Designing a minibinder against a Sphingomonadales cytochrome c

The starting design was a helical minibinder of 83 residues that had no reliably modelled way of sitting on its target, a cytochrome c from Sphingomonadales. Every structure and binding outcome described here was predicted by computer, and none was measured.

Target sequence: MKKMLILAALVGLTASPAQAEHWDVIGTKLKDTCPIGKYMAIVKDFNQWGRSYGYTATILTPIQDQDQTMFWWIGKTENAAKFGAAWDAWRDGLSDPNSTPAKLQARFADCATNHSRSGYDAW

Starting binder sequence: HHYYYSFYDYFKPQALREADRILAADAKAGKSPEATARDILDTVSSGPGGMTLDEVKRFLREYVREGKASPEVQRAIRELIRQ

Computed backbone of the complex, before any changes:
């Protein structure tokens, strides 16, 4: 009882510094054979997988941009460590050809090519 | 955190595993050197864990230097990244 109350009080009084949300930003172009609807179906299925790992992708299609053919993948995780864990789960899955990551990777490879990539802390 | 300067090194281990897997699988399937080079590039440069085209060209130049690929596949890779 007293130990648990002391631990609860200490935890309640000690605040960890906030960690920035991590943004995994990928500039992507679709192959000529892949309409946006096909790409968005792949993204939807990816988000079903990524939910278990705290990774969610949002796709930015250009309204006003220098390059109207570039789509932006905005992958968000709670922090950079969560991004690393989601990435490790993706890579581990790729070693099994029957896994969800392996099946998604094949669909991405038929549809889109990465042109740029950046990681950001978002405050 | 330091992801901006190390994305290449961060993603390279996966790219190596995928390239090695494709090299072996495509050789077993009897695919041409050109098809093998294309399969490696397409797989390494796509999806949420894939490299960008500039990163993949750097990766493939280094992969050729490792000497795992046959001379025919090495030549196909060099031709592909020249484009």

Each design was made from the baseline, meaning the best design up to that point, and was compared with it. All changes were in the binder, and residues of the other chain are marked as the target's.

The first design combined S46->T and P48->D in the loop after the binder's second helix. With the binder's position unsettled, neither old residue had known contacts. The pair was predicted to diminish binding, and it was not kept. The pose stayed uncertain. Trading a rigid, nonpolar proline for a charged aspartate may have disturbed the loop, although the threonine could also have been responsible.

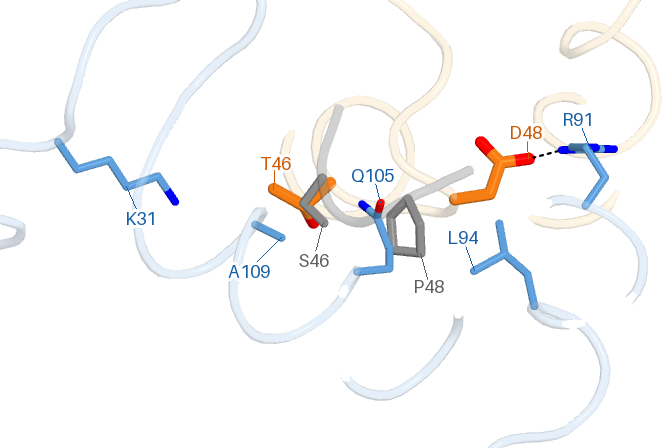
S46->T and P48->D near target K31, R91, L94, Q105 and A109, with the old binder laid onto the new pose, old side chains in gray, new ones in orange and target residues in blue. Each close-up shows one of several predicted models, with close polar atoms joined by dashes; the description keeps to bonds found in a majority of the models.

Next came Y3->F, near the binder's N terminus, and Y10->Q, in its first helix. Neither tyrosine had an established partner. Predicted binding was essentially unchanged, so the baseline stood. Removing a hydroxyl at one site and an aromatic ring at the other left the binder without a clear placement.

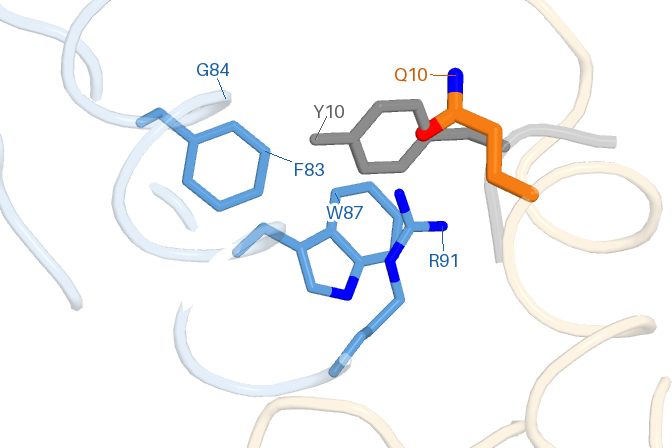
Y10->Q with target F83, G84, W87 and R91.

L53->F put an aromatic ring in the third helix, in place of a leucine whose contacts were unknown. This design was predicted to bind about as well as the baseline and was set aside. The larger hydrophobic side chain did not settle the pose.

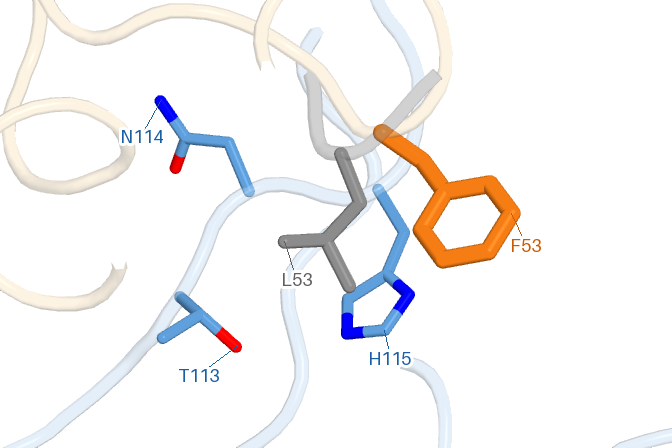
L53->F beside target T113, N114 and H115.

F11->V and R17->W altered the first helix, where neither old residue could be assigned a contact. The prediction showed no real gain or loss, and both changes were dropped. One side chain had shrunk and the other had exchanged its charge for a large ring, yet no dependable interface appeared.

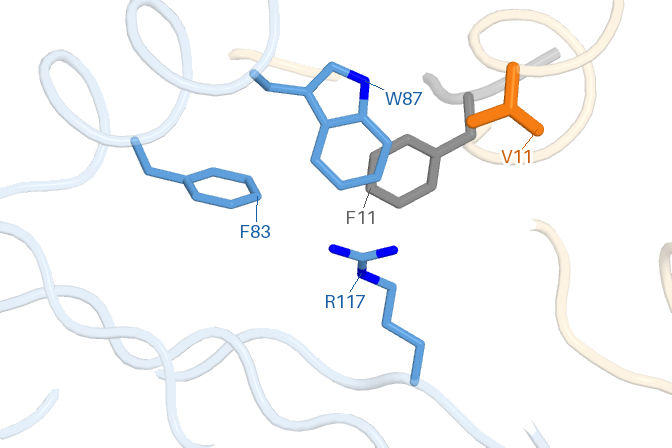
F11->V with target F83, W87 and R117.

Q14->M replaced a polar amide in the same helix, also without known partners, with a flexible nonpolar chain. Predicted binding held roughly level, and the glutamine stayed. The binder's placement remained too uncertain to reveal what this position needed.

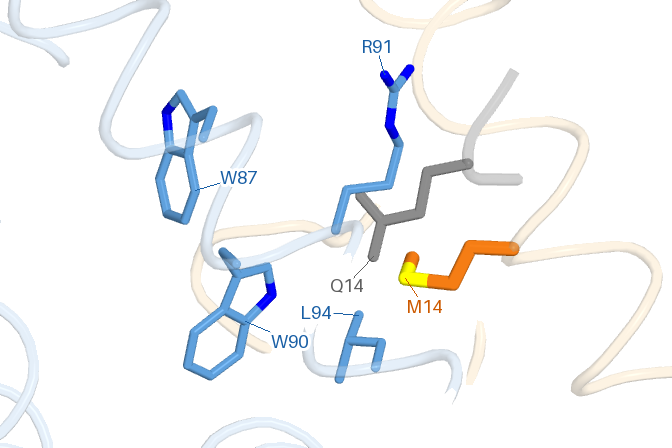
Q14->M among target W87, W90, R91 and L94.

M51->K introduced a positive charge into the loop before the third helix, at a methionine with no defined contacts. The result was a poorer predicted binder, which was discarded. There was still no trustworthy pose, and so no contacts to explain the loss.

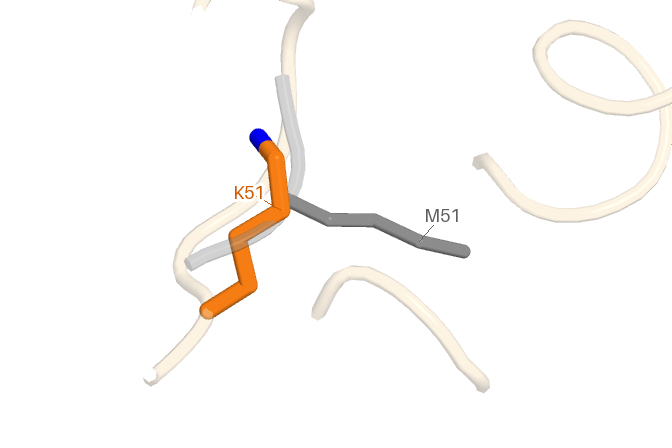
M51->K with the old binder laid onto the new pose and no target residue near enough to draw.

E18->K reversed a charge in the first helix, while L53->K added one in the third. The partners of both old residues were unknown. Together they gave a predicted loss and were not carried forward. The pose remained unresolved, and either the added positive charge or the removal of a hydrophobic side chain could have been the cause.

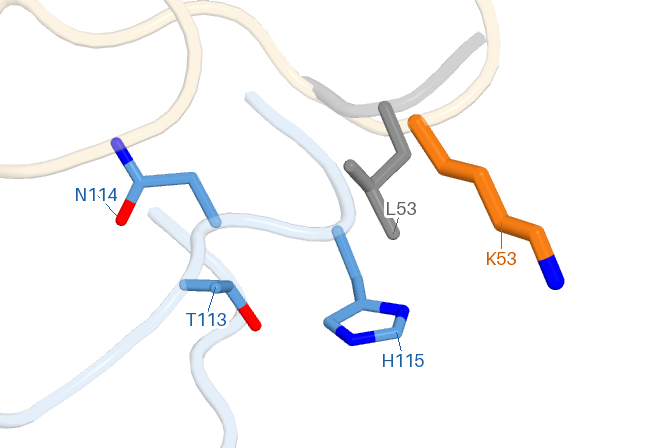
L53->K next to target T113, N114 and H115.

S46->A removed a hydroxyl from the loop after the second helix, where the serine had no established contacts. This single change was predicted to boost binding, and the design became the baseline. The binder now took up a well-defined position. A46 rested against target F108 and A109, and its backbone formed a hydrogen bond with target Q105. A methyl group probably suited that nonpolar helical surface better than a hydroxyl, which is costly to bury without a partner.

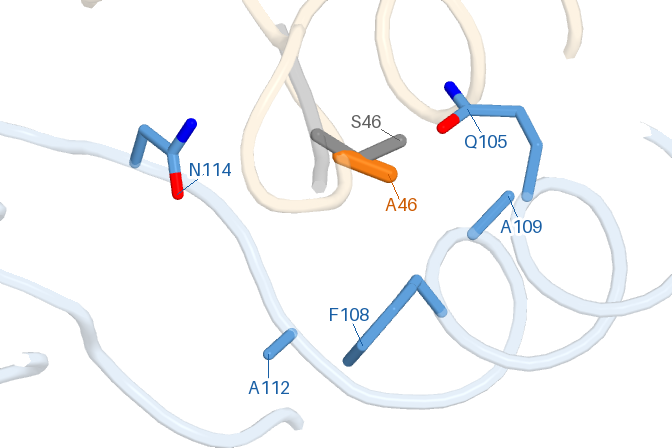
S46->A with target Q105, F108, A109, A112 and N114.

F11->M and R17->K were then made in the first helix. F11 had lain against target W87 and R117, and R17 against target S95. The pair brought a predicted gain, and both changes entered the baseline. M11 stayed on target W87 and touched target R91 in place of R117, while K17 only grazed target S95. The backbone hydrogen bond from A46 to target Q105 disappeared. Flexible methionine may have fitted around the tryptophan more easily than a rigid ring did, but neither change was tested alone and the contacts did not clearly explain the gain.

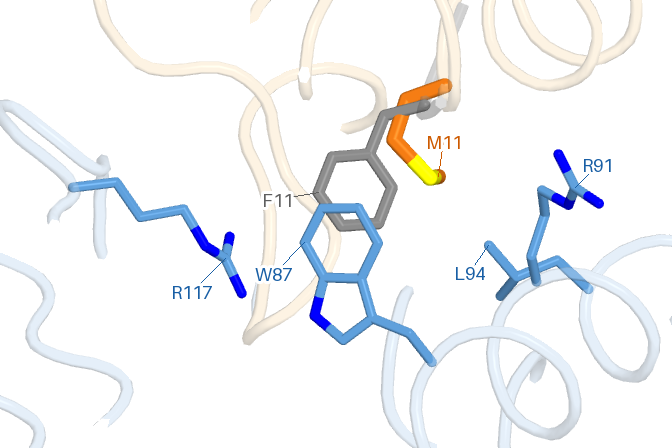
F11->M with target W87, R91, L94 and R117.

T52->I changed a loop threonine that had leaned on H115 and S116 in a strand of the target. The design was predicted to bind worse, so the threonine was retained. I52 kept both contacts and also reached target N114, and Y10 gained a hydrogen bond to the backbone of target W87. The added contacts did not account for the loss. Possibly a hydrocarbon suited this polar stretch less well, or the threonine hydroxyl had been capping the start of the binder's third helix.

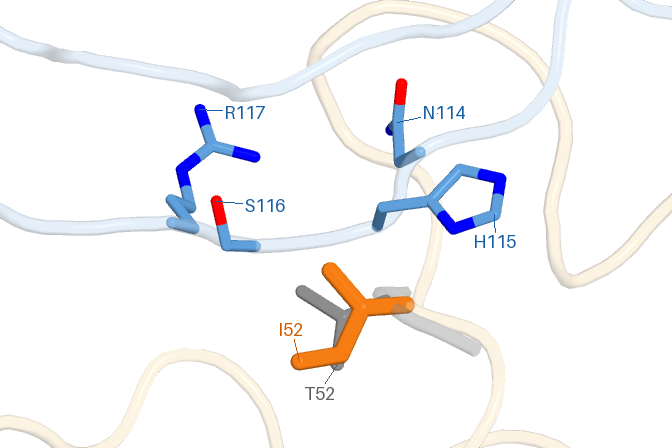
T52->I against target N114, H115, S116 and R117.

D42->L and M51->A were tried together. D42, in the second helix, had formed a salt bridge with target K31 and touched target A109, whereas M51 had only brushed target N114. A large predicted loss followed, and the baseline was unchanged. The binder no longer had a reliable pose. Leucine cannot pair with a lysine's charge, making the salt bridge a plausible cause. However, M51->K had also diminished predicted binding, so the methionine may have mattered more than its light contact suggested.

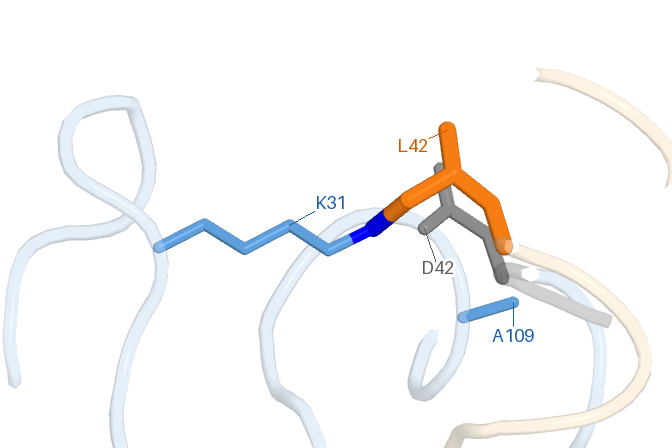
D42->L with target K31 and A109.

P48->F replaced a loop proline that had nestled among target F46, W73, W90 and F108, with its backbone hydrogen-bonded to target R117. This was a far poorer predicted binder and was rejected. The defined pose was lost. Phenylalanine was probably too bulky for the aromatic pocket, and it also gave up proline's restraint on the backbone. A need for a compact, rigid, nonpolar residue would also fit the earlier design containing P48->D, though that one carried a second change.

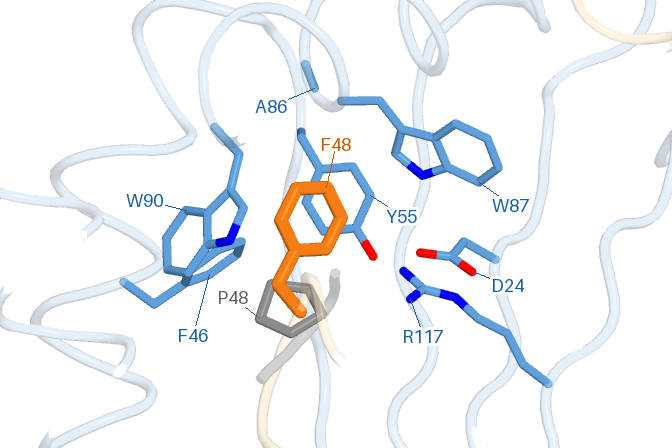
P48->F with target D24, F46, Y55, A86, W87, W90 and R117.

Y10->V shortened a first-helix residue that had pressed against target W87 and R91. The tyrosine had also hydrogen-bonded to target D88 and, through its backbone, to target R91. The change was predicted to diminish binding and was not adopted. V10 touched only target W87. Elsewhere, Y3 met target A80, T52 met target R117, and A46 recovered its bond to target Q105, but these evidently did not compensate. Tyrosine seemed useful for offering both a broad ring and a polar tip. The earlier design with Y10->Q probably showed no cost because there was no settled interface to disrupt.

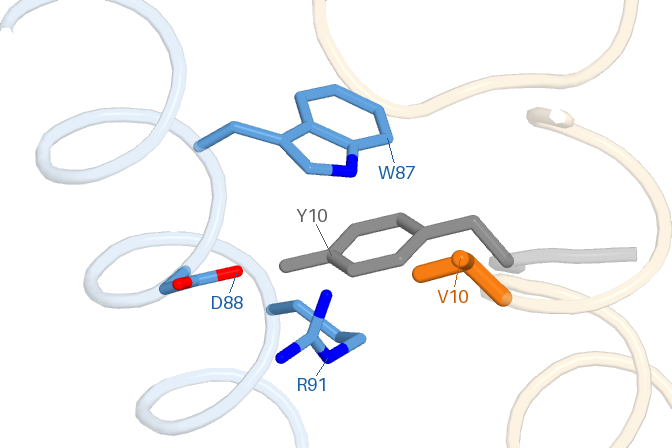
Y10->V with target W87, D88 and R91.

Q14->M was revisited on the current baseline, in which Q14 lay against target L94 and hydrogen-bonded to target S95. This time it produced a predicted loss, and the glutamine was kept. The binder's placement became uncertain again. Methionine can cover a leucine but cannot reproduce an amide's hydrogen bonding, which presumably began to matter once the helix was seated on the target.

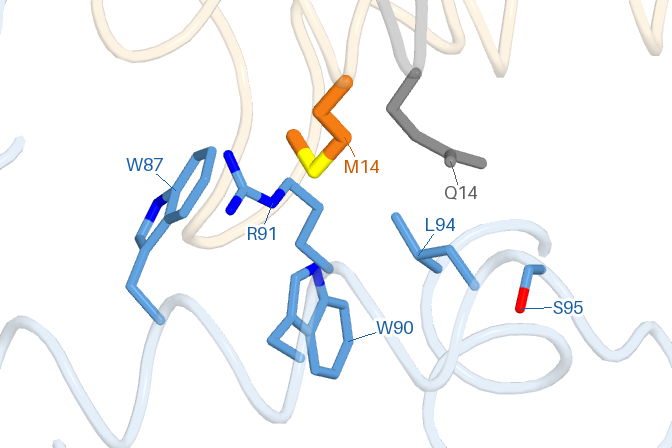
Q14->M with target W87, W90, R91, L94 and S95.

A46->S restored the original loop residue, replacing an alanine that had touched target Q105, F108 and A109. The design was predicted to bind worse, and alanine remained. S46 still lay on target F108 and A109, and its backbone bonded to target Q105. S45 also gained a backbone hydrogen bond with target N114, and T52 reached target R117. The contacts alone did not explain the loss, but both directions of this swap were consistent with a preference for a small nonpolar side chain.

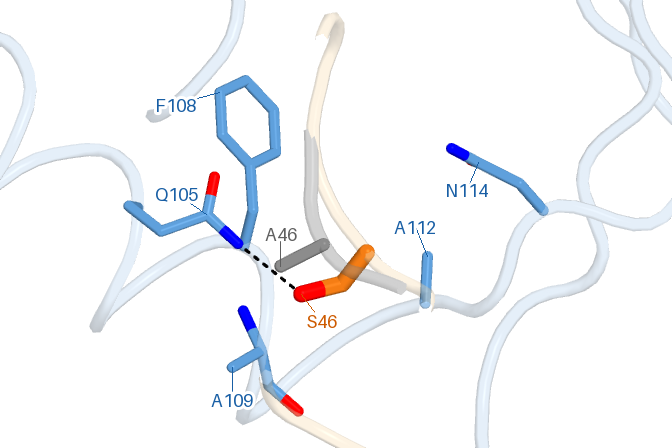
A46->S with target Q105, F108, A109, A112 and N114.

K12->R in the first helix was paired with V56->A in the third. Neither old residue had made lasting contact with the target. The outcome was a large predicted gain, and this design became the baseline. R12 and A56 likewise had no persistent target partners, but S45 formed a backbone-to-backbone hydrogen bond with target N114, and the backbone of A46 bonded to target Q105. The same bonds had appeared in the poorer A46->S design, so they could not be the whole explanation. The changes may have acted through the binder's own fold, since alanine favors helices more than valine does, but their contributions were not separated.

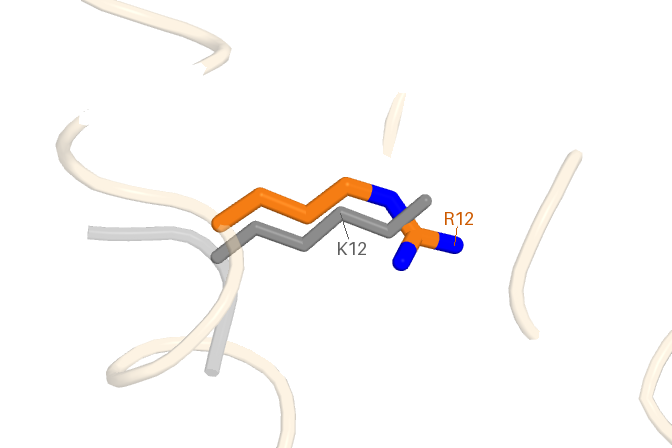
K12->R, with no target residue near enough to draw.

That design was the best overall, carrying F11->M, K12->R, R17->K, S46->A and V56->A. It was a far better predicted binder than the starting design, and its interface was modelled with confidence.

Final binder sequence: HHYYYSFYDYMRPQALKEADRILAADAKAGKSPEATARDILDTVSAGPGGMTLDEAKRFLREYVREGKASPEVQRAIRELIRQ

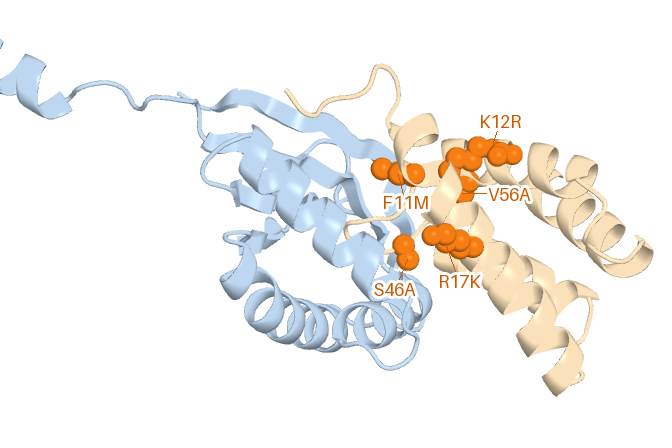
The whole final complex, with the target in pale blue, the binder in pale orange and the side chains that differ from the start as orange spheres.

The predictions favored a binder whose loop fitted closely between the target's helices and strands. Compact P48 occupied the pocket of target F46, W73, W90 and F108, and small, nonpolar A46 covered target F108 and A109. Much of the polar contact came from the binder's backbone, with T43 and A46 bonding to target Q105, P48 and G50 to target R117, and S45, G47, G50, M51 and L53 to target N114. Beside the loop, acidic D42 paired with target K31, polar T52 lay on target H115 and S116, and L53 rested on target T113.

On the first helix, the predictions favored aromatic or flexible nonpolar side chains around target W87, supplied by F7, Y10 and M11. Position 10 did best with a ring that could also hydrogen-bond to target D88, and position 14 with an amide near target R91, L94 and S95. They disfavored bulk at 48, serine at 46, valine at 10, methionine at 14, lysine at 51 and isoleucine at 52. With less certainty, because other changes came alongside, they also argued against charge at 48 or 53 and against losing the acid at 42. Arginine at 12 and alanine at 56 were favored as a pair, although neither lay in the interface.